# Side-chain replacements in a nanobody against a phage head closure protein

The target is a phage head closure protein from Bacillota. Its binding site consists mostly of strands, with neighbouring loops and a little helix.

Target sequence: MIYKRPIAIEKLNLETEKWEDYLPLVHSNVNKSKGDSEYLNAGALQNKSEKVFKVRYNPMLKAIDGNTQLYRIIFDGQNYNIVGYDDFEERHQEVRLLGVR

Starting nanobody: QVQLQESGGGLVQPGSSLRLSCAASGFTFDDYFMHWVRQAPGKGPEWVSSIRMKRGYINYATSVKGRFSISRDNPSKTLYLQMNSLRPEDSAVYYCARFNNGSGSRNERAIDYRGQGTQVTVSS

Folding the sequences together gives this model.
Amino acid sequence: MIYKRPIAIEKLNLETEKWEDYLPLVHSNVNKSKGDSEYLNAGALQNKSEKVFKVRYNPMLKAIDGNTQLYRIIFDGQNYNIVGYDDFEERHQEVRLLGVR
Amino acid sequence: QVQLQESGGGLVQPGSSLRLSCAASGFTFDDYFMHWVRQAPGKGPEWVSSIRMKRGYINYATSVKGRFSISRDNPSKTLYLQMNSLRPEDSAVYYCARFNNGSGSRNERAIDYRGQGTQVTVSS
């Protein structure tokens, strides 16, 4: 897998209600999120962009699993809400983050 | 003017159920992730659950997964939290909240609006 697209991951501090640096530079492979799901005709996404960010496993990424609303991706000047985390069979090789705008 | 108003809290015994509601106005409700955040006395705020429109992404904090169910009714601009099998540690003020849809700068608040809250107390 080629990881050439830089992203930043930020974490929400619930006490201050502000976004803070978490992983300020991560290299990713970025794709539009329509590959597996042509049936998005059920209206899960409206006028929003949905992308899959594939990144090499890093132990700090595990914190996002189950806490996706506390993290966001900054990619190409745009903010993506993280709505999915997948570390396939917990192999700790590649993590897929589903981001929506 | 954005307004969020929570209701449905109360004093209940462990094992009971409650359904919280949040009436929203003053913004395009359908376009936003909506969230429940709770805060117990003397503790920091804790995220509970989130939902996006329509068959939206639904996530739960590990501590409530399997017991709580979030839903929304976009025509009535209302967010819900069905809380089952309540425990004393669920006692808190529950807030519905709107996130900045990821378009805000780092200096803007990530939770840009929340209501006054509704108290849930679970005690025997």

All structures and binding effects here, however believable, are computed rather than measured. Numbering is sequential along each chain. Each trial modifies the baseline, the best design so far. Replaced residues are always the binder's, and the partners they touch are the target's.

## R52N and R109K

R52 grazes target V100, and R109 packs against and salt-bridges E17. Do R52N and R109K help or hurt predicted binding?

Neither, so the baseline stays. N52 has no steady partner, while K109 keeps the salt bridge, suggesting that either positive side chain serves.

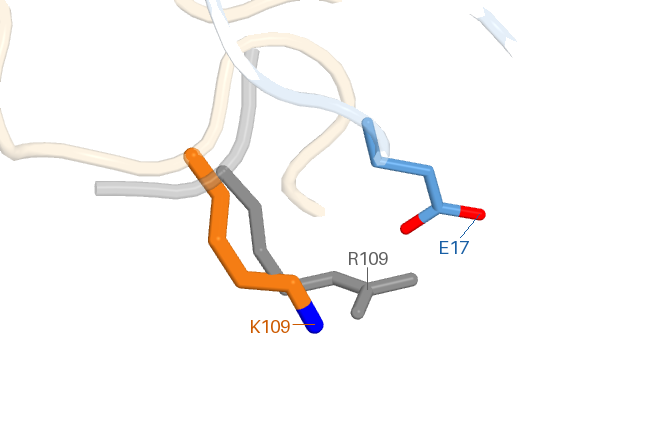
R109K beside target E17, with the old side chain gray, the new one orange and target residues blue. Only one of the repeated predictions is pictured each time, with dashes for its possible hydrogen bonds; the description keeps to bonds found in a majority of the models.

## K54H and S103D

K54 in CDR2 brushes target Q46, and S103 in CDR3 brushes N79. What is the expected effect of K54H and S103D?

Essentially none. H54 packs against Y39, A44 and L45 and hydrogen-bonds to the A44 backbone, but these added contacts bring no evident benefit.

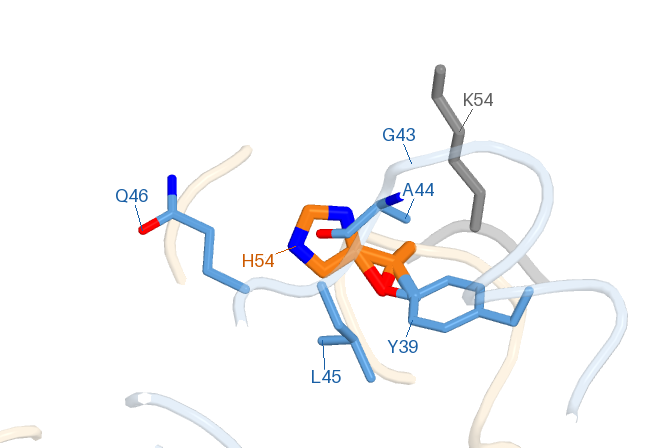
K54H near target Y39, A44, L45 and Q46.

## A110M and I111N

In CDR3, A110 rests on target L12 and W19 and pairs backbones with E17, while I111 touches L12 and E17. Is the A110M, I111N variant predicted to bind better, worse or the same?

Far worse. The binder cannot be placed reliably. Methionine may crowd this hydrophobic patch, or asparagine may be too polar for it.

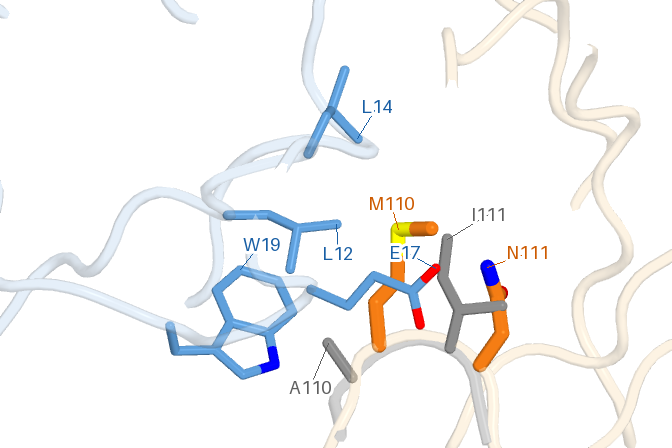
A110M and I111N near target L12, L14, E17 and W19.

## Y57R and R106Y

Y57 in CDR2 lies against target V83, and R106 in CDR3 salt-bridges E10 and D21. Do Y57R and R106Y help or hurt modelled binding?

They hurt greatly, leaving no dependable pose. Placing charge beside valine or removing it beside two acids could be responsible.

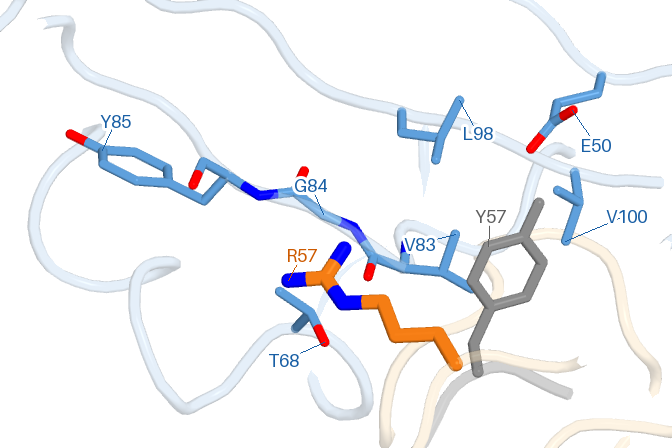
Y57R overlaid on the earlier pose, near target E50, V83 and L98.

## R52S and K54N

R52 and K54 only skim target V100 and Q46, respectively. How should R52S and K54N affect binding?

They are expected to enhance it, and both enter the baseline. Neither gains contacts itself, but binder W47 now meets target L70, and binder Y57 meets target E50. The L70 contact also appears in the earlier neutral trials, so extra room for Y57 may matter more.

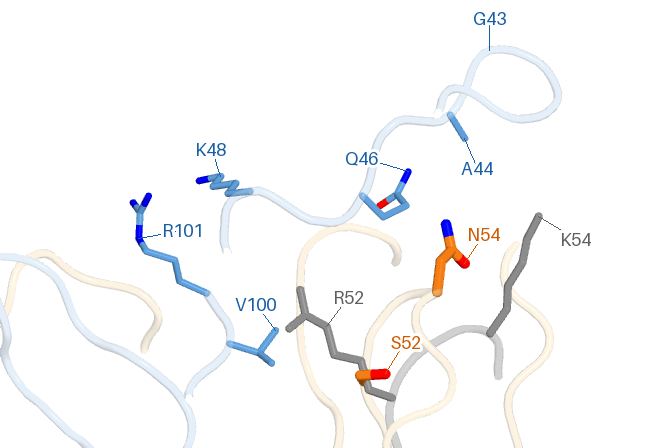
R52S and K54N near target Q46, K48 and V100.

## F33H and S50N

F33 in CDR1 covers target N81, V83 and V100, and S50 in CDR2 touches Q69. Is predicted binding better, worse or the same with F33H and S50N?

Worse. H33 hydrogen-bonds to N81 and N50 to Q69, but position 33 loses both valines. The polar bonds apparently cannot repay the lost hydrophobic packing.

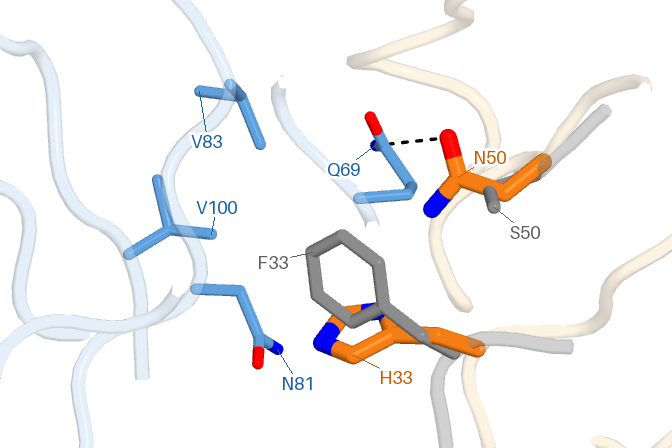
F33H and S50N with target Q69, N81, V83 and V100.

## F33Q and N59W

F33 covers that same patch, while N59 in CDR2 hydrogen-bonds to target T68. Are F33Q and N59W predicted to help or hurt?

They hurt. W59 keeps the bond and packs against Q69, but Q33 merely grazes Q69 and N81, and binder Y57 loses target E50 and V100. Removing the phenyl ring may loosen neighbouring packing too.

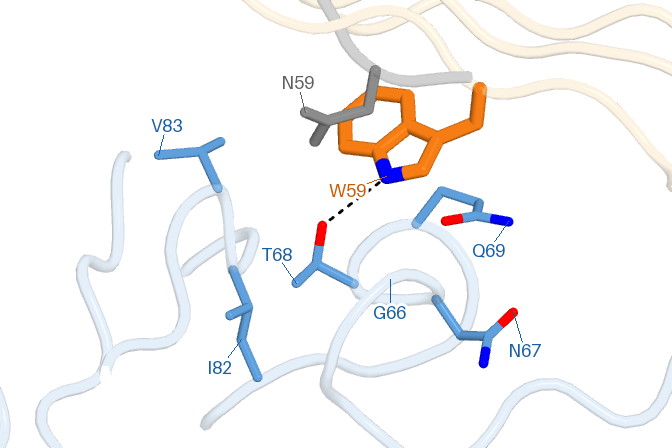
N59W near target T68, Q69 and V83.

## Y57G and G102A

Y57 now hydrogen-bonds to target E50 and packs against it, V83, L98 and V100. The G102 backbone in CDR3 bonds to N79. What is expected from Y57G and G102A?

Much weaker predicted binding, with no trustworthy placement. Glycine removes the whole tyrosine side chain, a likely cause, though alanine may also strain CDR3.

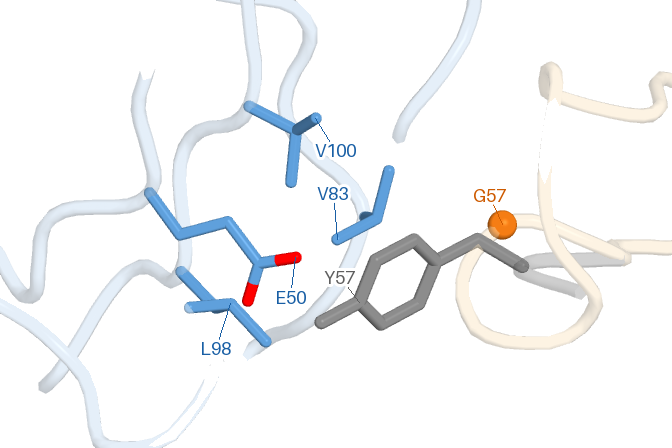
Y57G overlaid on the earlier pose, with target E50, V83, L98 and V100.

## M53L and S103N

M53 in CDR2 has no stable partner, and S103 skims target G77 and N79. Does the M53L, S103N variant beat the baseline in predicted binding?

It is about the same. L53 brushes Q46 and N47, and N103 brushes N79, so both seem peripheral. Binder G102 loses its bond to N79 without apparent cost.

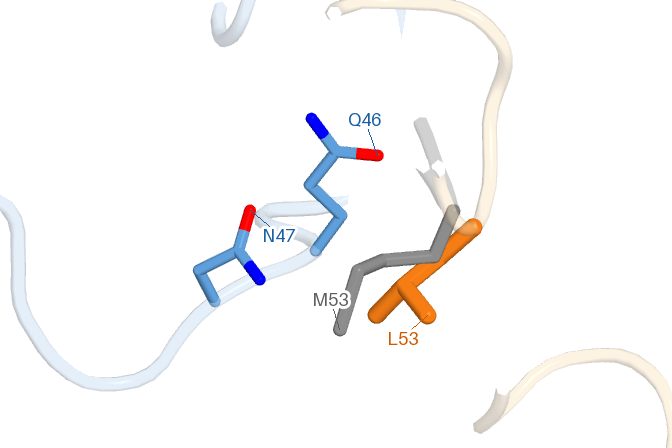
M53L beside target Q46 and N47.

## F33N and Y57V

F33 and Y57 share target V83 and V100. Do F33N and Y57V help or hurt computed binding?

They hurt. N33 hardly reaches N81, V57 retains only V83, and binder N59 loses its bond to target T68. The smaller side chains probably leave hydrophobic surface uncovered.

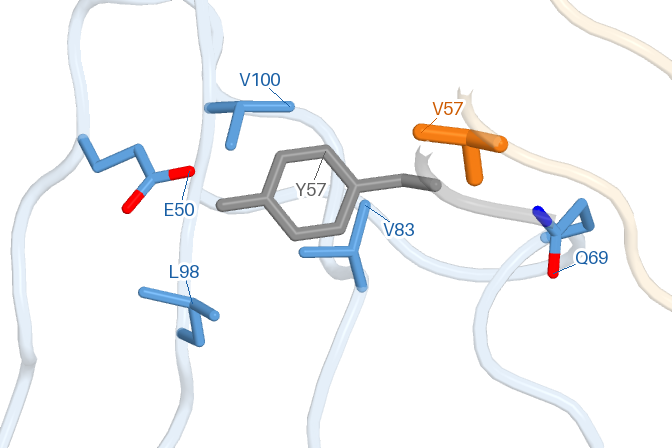
Y57V with target E50, V83, L98 and V100.

## R106Y and R109S

R106 salt-bridges target D21, as R109 does E17. What effect should R106Y and R109S have?

They are expected to diminish binding sharply, and no reliable pose emerges. Losing two positive charges beside acidic residues is a plausible cause, although tyrosine at 106 may itself fit poorly.

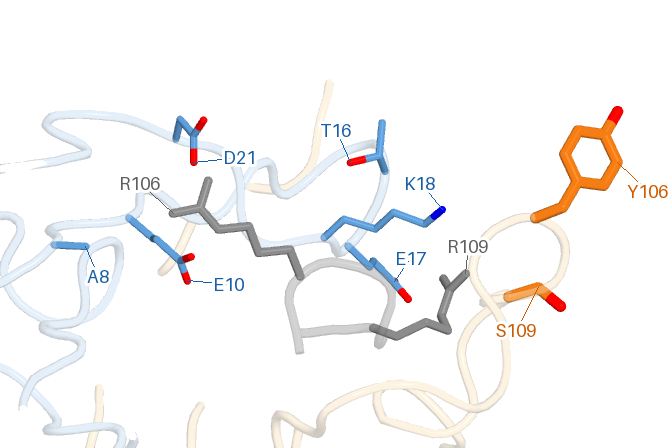
R106Y and R109S overlaid on the earlier pose, near target E10, E17 and D21.

## F33S and Y57L

F33 and Y57 cover the target's V83 and V100, with Y57 also bonding to E50. Is modelled binding better, worse or the same after F33S and Y57L?

Worse. S33 makes no lasting contact, and L57 touches only V83. Leucine is hydrophobic but lacks tyrosine's reach and hydroxyl, which may compound the loss at 33.

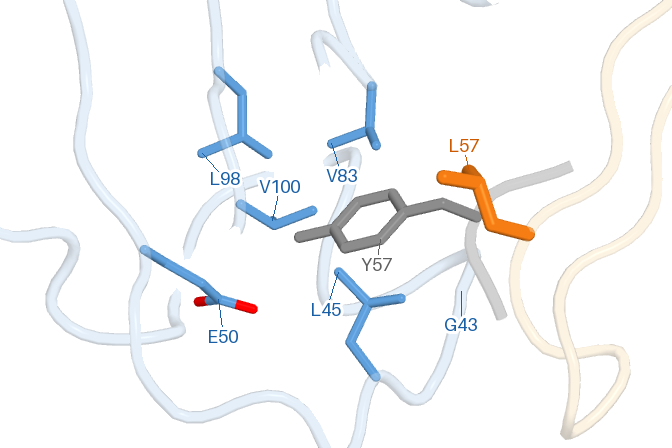
Y57L near target E50, V83, L98 and V100.

## N54R and E108N

N54 lightly touches target Q46, and E108 in CDR3 grazes K18. Do N54R and E108N help or hurt predicted binding?

Neither. R54 packs against Y39 and Q46, and N108 pairs backbones with W19, while binder R106 loses its salt bridge to target D21. Gains and losses may cancel.

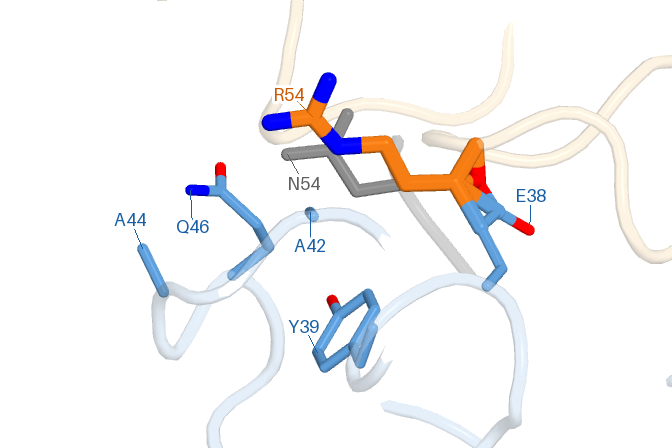
N54R near target Y39 and Q46.

## S103P and R109K

S103 skims target G77 and N79, while R109 lies against E17 in a salt bridge. What is the expected effect of S103P and R109K?

Stronger predicted binding, so both join the baseline. K109 keeps the bridge, and binder N101 gains a backbone bond to target N79, though binder N59 loses its bond to T68. Since R109K belongs to an earlier neutral pair, proline may be helping by stiffening CDR3, but no trial isolates it.

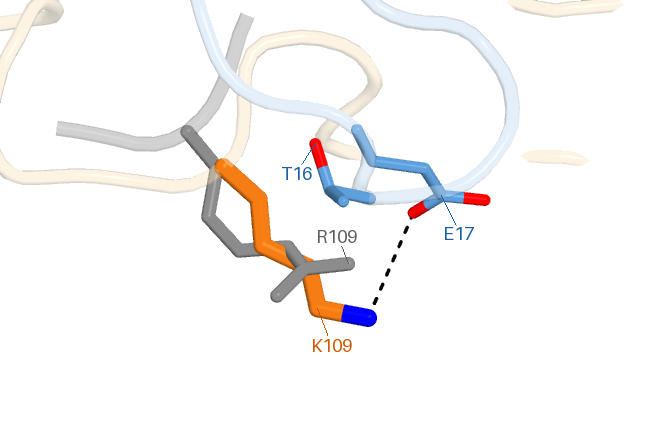
R109K beside target T16 and E17.

## S50Y and A110T

S50 touches target Q69, while A110 rests on L12, K18 and W19 and pairs backbones with E17. Is the S50Y, A110T variant predicted to bind better, worse or the same?

Better, and it becomes the baseline. The binder shifts, with Y50 against Q69 and T110 only brushing E17 and K18. Binder F99 and E108 gain backbone bonds to target W19 and R72, respectively, and binder K109 bridges to E10, while the N101 backbone bond disappears. The gain may come from reseating CDR3 as a whole.

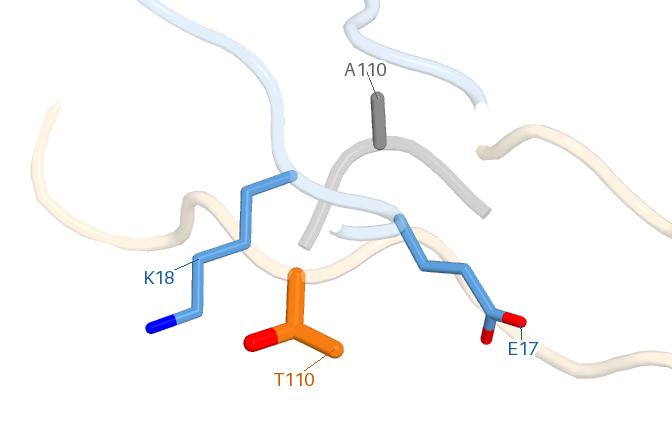
A110T near target E17 and K18, with the old binder overlaid on the new pose.

## F33P and Y57W

F33 still covers target N81, V83 and V100, and Y57 spans E50, V83, L98 and V100. Do F33P and Y57W help or hurt modelled binding?

They hurt severely, and the binder's position becomes uncertain. Proline may distort CDR1, while tryptophan may be too bulky to stand in for tyrosine.

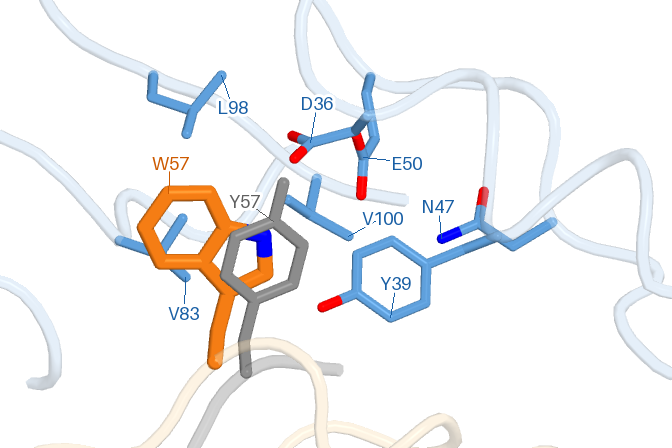
Y57W near target E50, V83, L98 and V100.

## What does this target want from a binder?

The best design carries S50Y, R52S, K54N, S103P, R109K and A110T, and is predicted to bind far better than the start, with a confidently modelled interface.

Final sequence: QVQLQESGGGLVQPGSSLRLSCAASGFTFDDYFMHWVRQAPGKGPEWVSYISMNRGYINYATSVKGRFSISRDNPSKTLYLQMNSLRPEDSAVYYCARFNNGPGSRNEKTIDYRGQGTQVTVSS

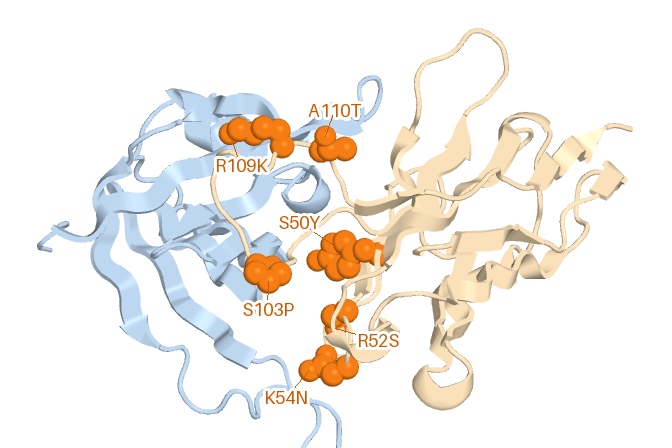
The final complex, with the target pale blue, the binder pale orange and side chains that differ from the start as orange spheres.

The predictions favor phenylalanine at binder position 33 and tyrosine at 57, together covering target V83, L98 and V100, with a hydrogen bond to E50. Binder W47 and Y50 add aromatic packing on target Q69, and small polar residues suit binder positions 52 and 54.

In CDR3, they favor hydrophobic F99 and I111 against target L12, a positive residue at 109 near target E10 or E17, and backbone bonds to target E17, W19 and R72, perhaps supported by proline at 103.

They argue against replacing F33 or Y57, combining bulk at 110 with polarity at 111, or putting tyrosine at 106, although R106 makes no steady contact in the final pose. Because every trial pairs two replacements, these preferences for individual positions remain inferences.